Reshaping an antibody interface against FliW

The target was the flagellar assembly factor FliW from Niallia. Its binding site combined hydrophobic residues on helices and strands with loops carrying both acidic and basic side chains. None of the structures or effects described here was tested in an experiment; all were predictions from a model.

Target sequence: MEIKTKFHGNVAIEKDKIIRFEQGLPGFEEEKEFYILPLEGGADLFVLQSVATPSLAFVMIDPFLYFKEYAVKIPEDVKELLNIQDTKEVVIFSLLTIKEELKSITANLQGPIVINDRLKRGKQVILVDSDYQTKHELFLFKEQKEGSK

Starting antibody Fv: VH: DVQLQESGPSLVKPSQTLSLTCSVTGDDWIIVPWSWIRKFPGNRLEYMGFVSYRGGTAYNPSLKSRISITRDTSKNQYYLDLNSVTTEDTATYYCANGARGYWGQGTLVTVSA VL: DIVLTQSPATLSVTPGNSVSLSCRASQSISKYLHWYQQKSHESPRLLIKYASTLQSGIPSRFSGSGSGTDFTLSINSVETEDFGMYFCQQVYSGHWTFGGGTKLEIK

The predicted pose of the binder on its target:
Amino acid sequence: MEIKTKFHGNVAIEKDKIIRFEQGLPGFEEEKEFYILPLEGGADLFVLQSVATPSLAFVMIDPFLYFKEYAVKIPEDVKELLNIQDTKEVVIFSLLTIKEELKSITANLQGPIVINDRLKRGKQVILVDSDYQTKHELFLFKEQKEGSK
Amino acid sequence: DVQLQESGPSLVKPSQTLSLTCSVTGDDWIIVPWSWIRKFPGNRLEYMGFVSYRGGTAYNPSLKSRISITRDTSKNQYYLDLNSVTTEDTATYYCANGARGYWGQGTLVTVSA
Amino acid sequence: DIVLTQSPATLSVTPGNSVSLSCRASQSISKYLHWYQQKSHESPRLLIKYASTLQSGIPSRFSGSGSGTDFTLSINSVETEDFGMYFCQQVYSGHWTFGGGTKLEIK
């Protein structure tokens, strides 16, 4: 199966790796299917690409590499919606907001993308009882050789 | 309720690879990275590194050339490989849940000829 | 690397008395310091996180204070079960480090 993408041109994808977002994402509730692609040239960056909408994609990271005290409690309604049987099935990403040509990068730790990797079902989850914010500063290219300067 | 259990050899010869397994049972529904920490004779603790749920790793710079931490999510197991060991690597090895403070019971590994 | 220096190395105390254990960081780590207890043949046990937050299930006779470079673990009215090793850990940078420990022993 081939799709058009925002950052990778035309990409051959595997249907069994398409992730179903039954509720879409906030602001994009009609987008039900996404695919994860690595973003080359970036420091462990990923792209959550809409299958249906080539121009719709979100850059994200593994938050645990950068925010080592980060902890995500899986809410009961999320366990039911995603049919999660235990935490080994779970994959978590944080969406990035990138401004000023990579000079300002923030991670949304309050609203992680939570995926049941076994069933390929996902949701953006809001951590209502946490001190996490939607804009945590991230210095991806400050001490790394790849990427910006 | 989460339990961590280390397993592997108790005796390893110098220059060989020390390989340990952390088996995780139970679930408190909190996602954290998994760490390896060791305690030397004389009660010094050393953080060795971790692996995230996505499989990303970060290692103690002093070990970077010879350490590997990996995972098998289907088995809920996490692995430590330490290459080219010497007698200075004799220690009790722990796996731990980073921010939650859960620790395994520890396994003593002696490096001796 | 951020070096954590714990003092004293050994502290002898009669049960019922109060003690303070010191941890000094080689650079400011704000409040990003944890305290652990480790008894013989046991795994470390988290006591205090972020300098002053008592971990659930830990007796209130334990308390932590400090920020920046100077941190203190206090034990009011030491009990016989409190004897053992105490470690501080910084969680400020990606390479976490531990202090050398303080042994709390019966006088």

Residues were numbered sequentially along each chain. Each variant was built on the incumbent, the best design so far, and compared with it.

The first variant paired heavy-chain W29F with light-chain G94D. The tryptophan lay against FliW's Lys73, Lys79 and Ile84 through Thr87, while the glycine's backbone hydrogen-bonded to target Lys68. With both mutations in place, predicted binding rose, and this became the incumbent. Phe29 kept all those neighbours except Lys73, and Asp94 kept the backbone bond. A smaller ring apparently sufficed, though either mutation could have supplied the gain.

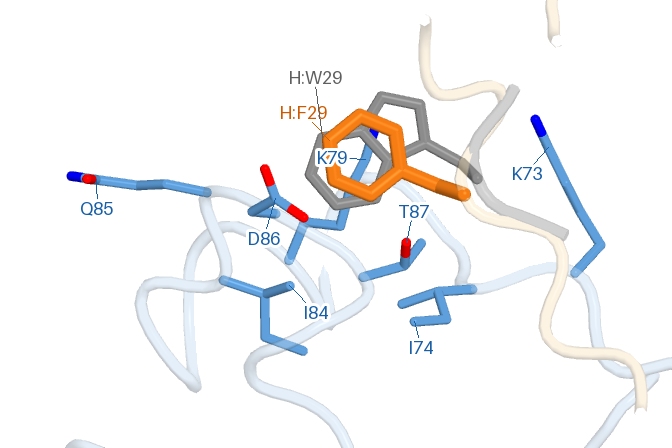
Heavy-chain W29F, old side chain gray and new orange, with target residues including Lys79, Ile84 and Thr87 in blue. Dashes in these pictures mark polar contacts in a single prediction; the text goes by what most predictions agree on, which may be fewer bonds.

Heavy-chain A99D replaced an alanine resting against target Glu69. Predicted binding deteriorated sharply. No reliable pose emerged, plausibly because the mutation put two negative charges together.

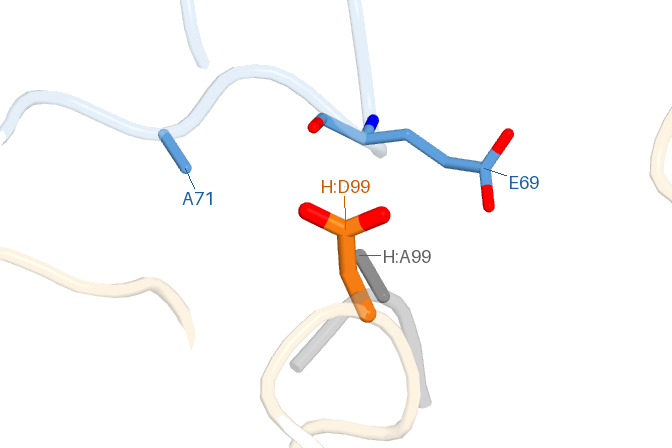
Heavy-chain A99D overlaid on the incumbent's pose, near target Glu69 and Ala71.

Heavy-chain V32E and R100F changed two residues touching target Ala71. The mutations roughly spared predicted affinity, and the incumbent stayed. Glu32 still reached Ala71, Phe100 had no lasting contact, and heavy-chain Ala99 left target Glu69. This patch seemed tolerant of different chemistry.

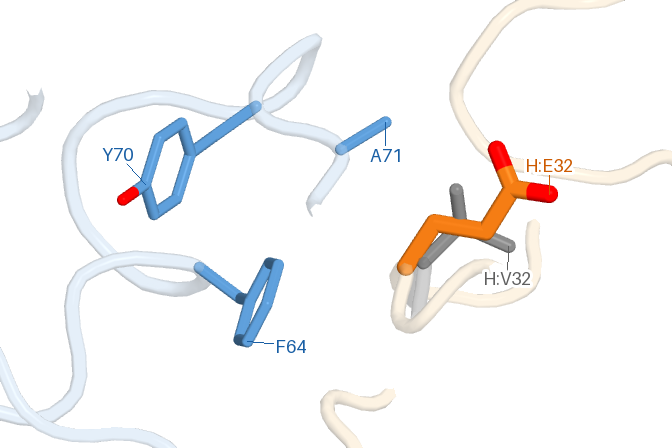
Heavy-chain V32E with target Phe64, Tyr70 and Ala71.

Light-chain S30Y, Y32N and Q55V altered residues with no consistent hold on FliW. With these in place, modelled binding fell steeply. The complex could not be placed with confidence, and the earlier contacts offered no explanation.

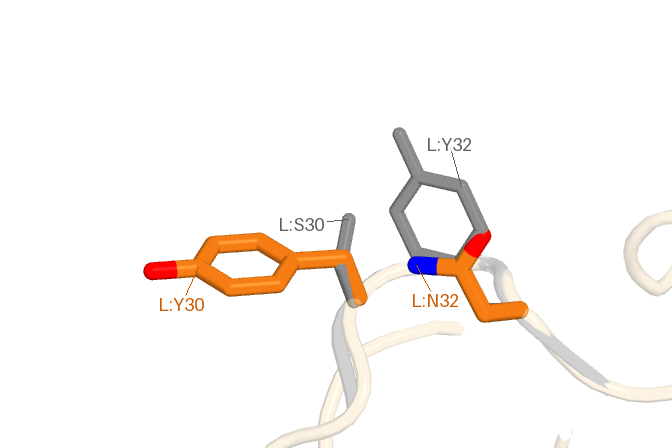
Light-chain S30Y and Y32N overlaid on the incumbent's pose, with no target residue near enough to draw.

Heavy-chain D28S came with light-chain S93G. The aspartate's backbone hydrogen-bonded to target Lys73, while light-chain Ser93 had no regular partner. Predicted binding deteriorated. Ser28 only grazed target Thr87, and heavy-chain Asp27 traded its hydrogen bonds to Thr87 for a salt bridge with Lys73, perhaps a poor exchange.

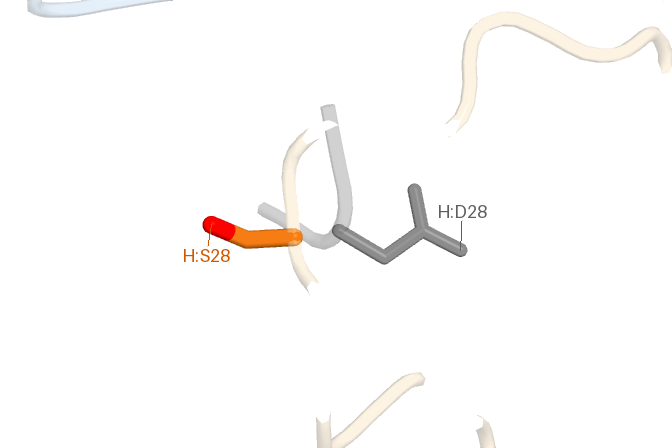
Heavy-chain D28S, with no target residue near enough to draw.

Another variant combined heavy-chain A99D with light-chain S30Y and S93G. Of the old residues, only the alanine steadily touched FliW, at Glu69. The mutations severely compromised predicted affinity, leaving no dependable pose. A99D had done the same alone, so it may have been sufficient here.

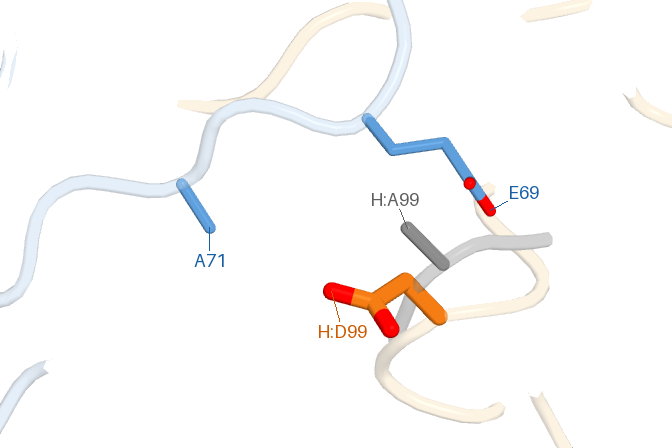
Heavy-chain A99D superimposed on the incumbent's pose, beside target Glu69 and Ala71.

Heavy-chain D27P and G56F were joined by light-chain Y50I. The aspartate hydrogen-bonded to target Thr87, the glycine brushed Leu65, and the tyrosine hydrogen-bonded to Glu69. With all three in place, computed binding fell sharply. The pose was uncertain, but proline and isoleucine lack the side-chain groups for those bonds, and phenylalanine may have crowded position 56.

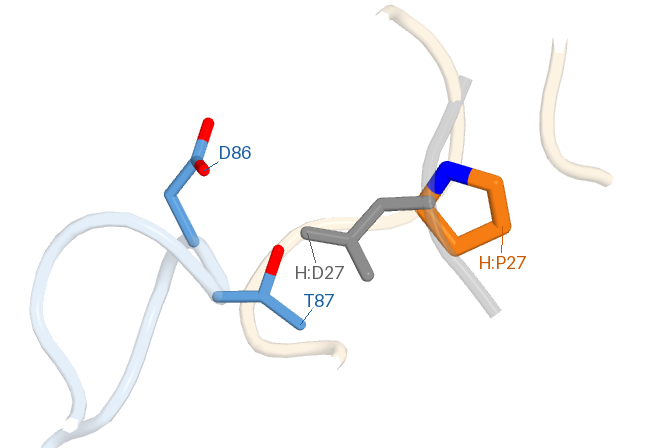
Heavy-chain D27P overlaid on the incumbent's pose, near target Asp86 and Thr87.

Next came heavy-chain F29G, P33I and Y53F. Phe29 lay against FliW's Lys79 and Ile84 through Thr87, and Pro33 against its Phe64. Tyr53 touched target Val90 and Val91 and hydrogen-bonded to the backbone of Thr87 and Lys88. Predicted binding improved greatly, and all three were carried forward. Gly29 kept only a backbone bond to target Ile74, Ile33 met Phe64 and Lys68, and Phe53 shifted onto Phe64. Better hydrophobic cover for that target ring was a likely reason.

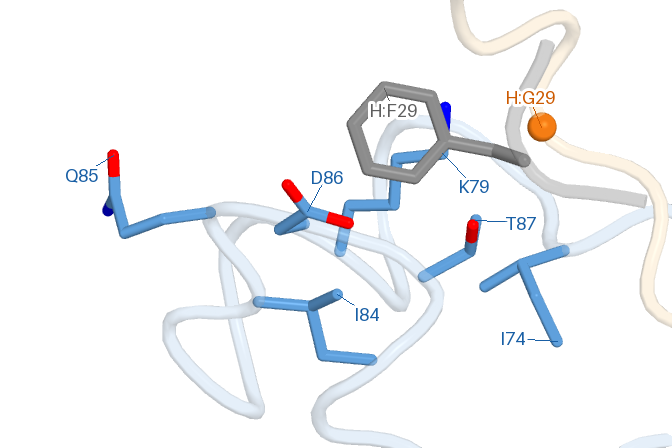
Heavy-chain F29G with target residues including Ile74, Lys79, Ile84 and Thr87.

Heavy-chain F50M was paired with light-chain Y50A. The phenylalanine touched target Phe64, Leu65 and Lys68, and the tyrosine hydrogen-bonded to Glu69. The mutations compromised predicted affinity. Methionine missed Leu65 and alanine no longer held Glu69, so either lost ring could have mattered.

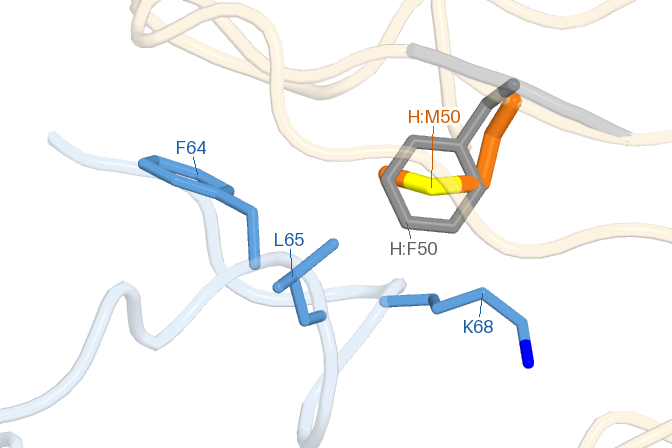
Heavy-chain F50M with target Phe64, Leu65 and Lys68.

Heavy-chain F50E changed the same phenylalanine, alongside light-chain Y92T at a position without stable target contact. With the pair in place, predicted binding fell a long way. Glu50 formed a salt bridge with target Lys68 but lost Phe64, and heavy-chain Gly29 lost its backbone bond. Pairing charges apparently could not replace hydrophobic packing.

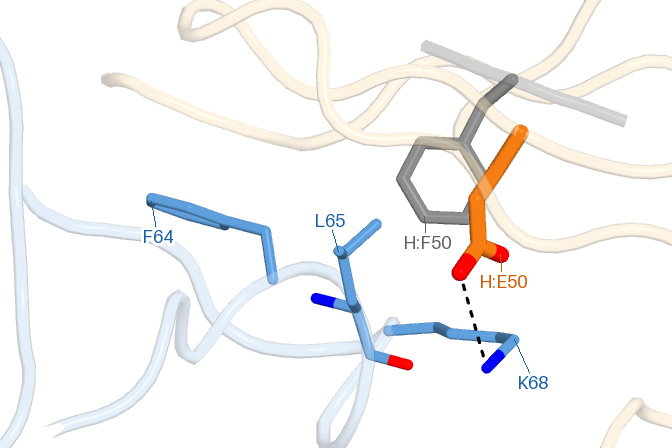
Heavy-chain F50E with target Phe64, Leu65 and Lys68.

Heavy-chain I33F arrived with light-chain Y50N and Y92M. The isoleucine touched target Phe64 and Lys68, Tyr50 held Glu69, and Tyr92 had no regular partner. Modelled binding deteriorated greatly. Phe33 kept only Phe64, and neither new light-chain residue engaged FliW. The bulkier ring or the lost Glu69 bond may have been responsible.

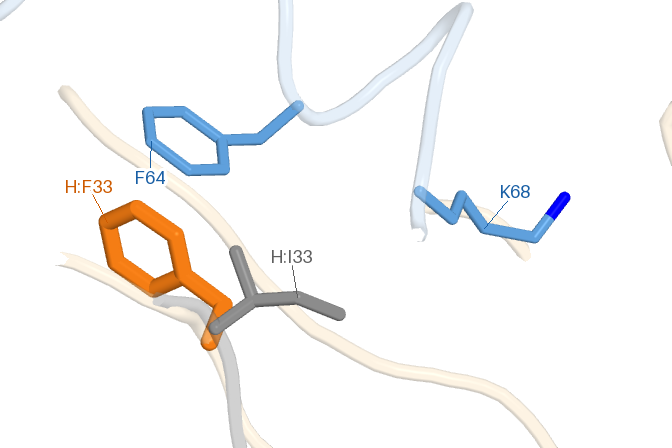
Heavy-chain I33F with target Phe64 and Lys68.

Heavy-chain F50L and R54P replaced the phenylalanine beside target Phe64 and an arginine lying across target Val91 and Phe93. The mutations badly compromised predicted affinity. No trustworthy pose remained, possibly because proline both shortened the side chain and constrained the loop, though leucine could also have contributed.

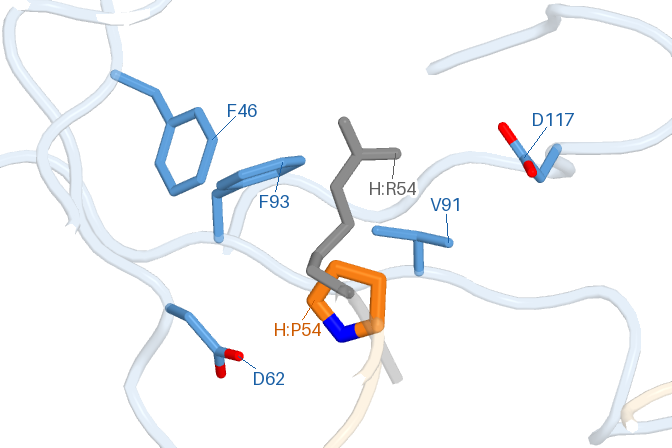
Heavy-chain R54P overlaid on the incumbent's pose, near target Phe46, Asp62, Val91 and Phe93.

Heavy-chain G56L added a side chain where glycine had just brushed target Leu65. With it in place, computed binding fell steeply. Leu56 reached target Asp62, but heavy-chain Asp27 lost its packing against Thr87, and Gly29 its backbone bond to Ile74. Extra bulk probably nudged the antibody out of position.

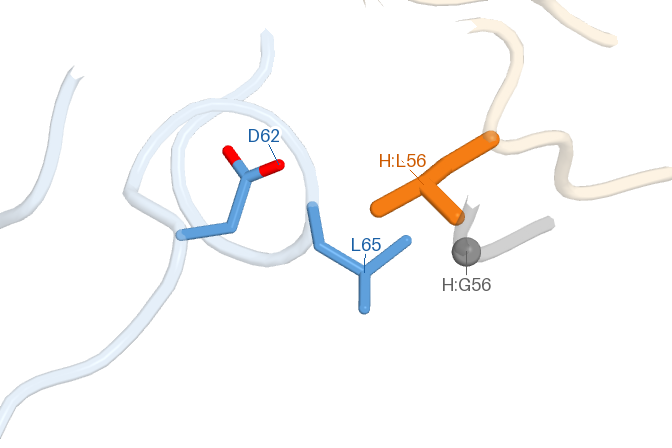
Heavy-chain G56L with target Asp62 and Leu65.

Heavy-chain G29F replaced a glycine whose only contact was that backbone bond to target Ile74. Predicted binding improved, making this the incumbent. Phe29 kept the bond and covered FliW's Lys79, Ile84, Gln85 and Thr87, likely filling space glycine had left empty. The earlier large gain therefore appeared to come from heavy-chain P33I, Y53F or both, despite F29G.

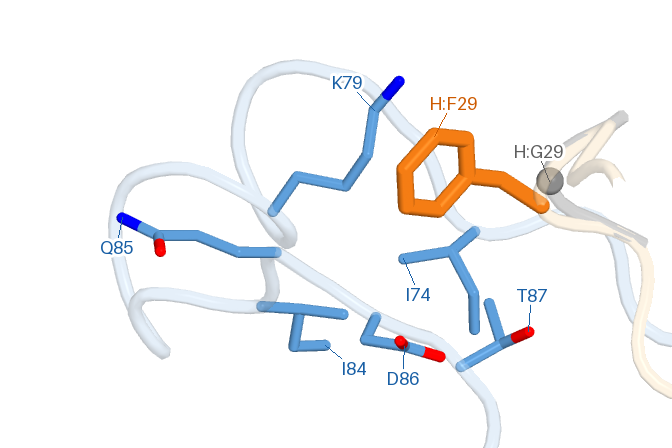
Heavy-chain G29F with target residues including Ile74, Lys79, Ile84 and Thr87.

Heavy-chain I33L, A99V and R100L changed residues touching target Phe64, Glu69 and, faintly, Ala71, respectively. The mutations severely compromised predicted affinity. Leu33 and Val99 kept their partners, Leu100 had none, and heavy-chain Tyr47 and Asn76 lost hold of target Lys68 and Lys88. Altered shape may have mattered, but the contacts did not clearly explain so large a drop.

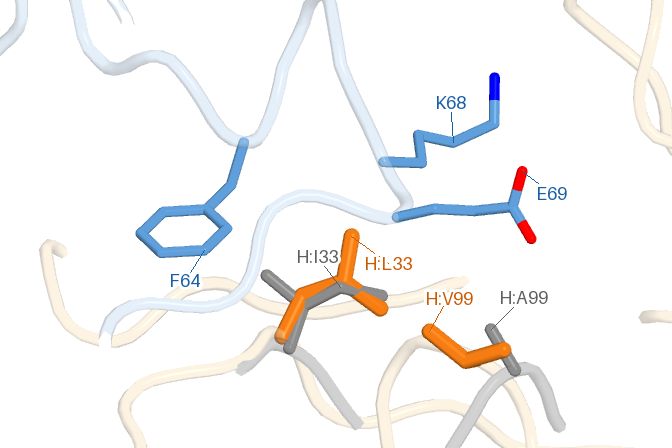
Heavy-chain I33L and A99V with target Phe64, Lys68 and Glu69.

Heavy-chain R54K was combined with light-chain H34R and Y50G. The arginine touched target Asp62, Val91 and Phe93, while the histidine and tyrosine both hydrogen-bonded to Glu69. With these in place, predicted binding fell sharply. Lys54 exchanged target Asp62 for Phe46, and Arg34 formed a salt bridge with Glu69. However, light-chain Gly50 and Val91 did not hold Glu69, and heavy-chain Phe50 left target Phe64. The lost contacts seemed to outweigh the new charge pair.

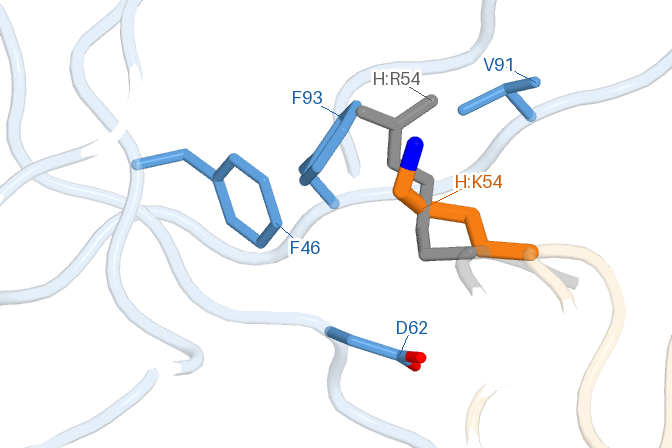
Heavy-chain R54K with target Phe46, Asp62, Val91 and Phe93.

The best design overall carried heavy-chain W29F, P33I and Y53F with light-chain G94D. It was predicted to bind far better than the start, with a confidently modelled interface.

Final sequence: VH: DVQLQESGPSLVKPSQTLSLTCSVTGDDFIIVIWSWIRKFPGNRLEYMGFVSFRGGTAYNPSLKSRISITRDTSKNQYYLDLNSVTTEDTATYYCANGARGYWGQGTLVTVSA VL: DIVLTQSPATLSVTPGNSVSLSCRASQSISKYLHWYQQKSHESPRLLIKYASTLQSGIPSRFSGSGSGTDFTLSINSVETEDFGMYFCQQVYSDHWTFGGGTKLEIK

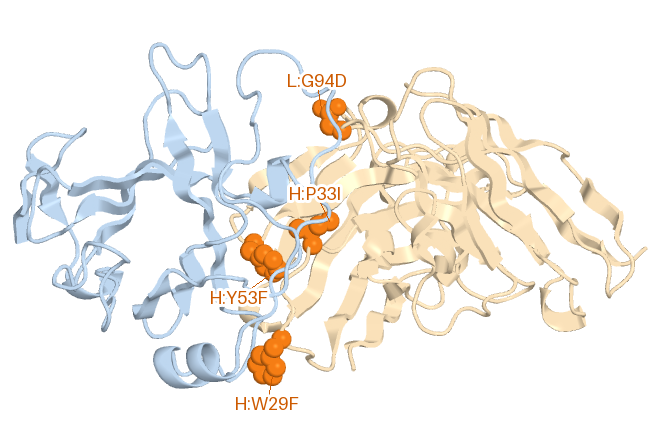
The final complex, with FliW pale blue, the antibody pale orange and side chains that differ from the start as orange spheres.

The predictions favored a hydrophobic cluster around target Phe64, built from heavy-chain Ile31, Ile33, Phe50 and Phe53. They preferred phenylalanine to glycine at heavy-chain position 29, and the best design retained backbone bonds from positions 29 and 31 to target Ile74 and Val72. Heavy-chain Asp27 hydrogen-bonded to FliW's Thr87, and the long Arg54 side chain lay across its Val91 and Phe93. Around target Glu69, the favored arrangement was a small, neutral heavy-chain Ala99 with hydrogen-bonding light-chain His34 and Tyr50.

The clearest things to avoid were aspartate at heavy-chain position 99 and a bulky leucine at 56, each tried alone. Less directly, since those mutations came in groups, the predictions also discouraged removing the aromatic ring at position 50 of either chain, or giving up existing packing and hydrogen bonds for a salt bridge.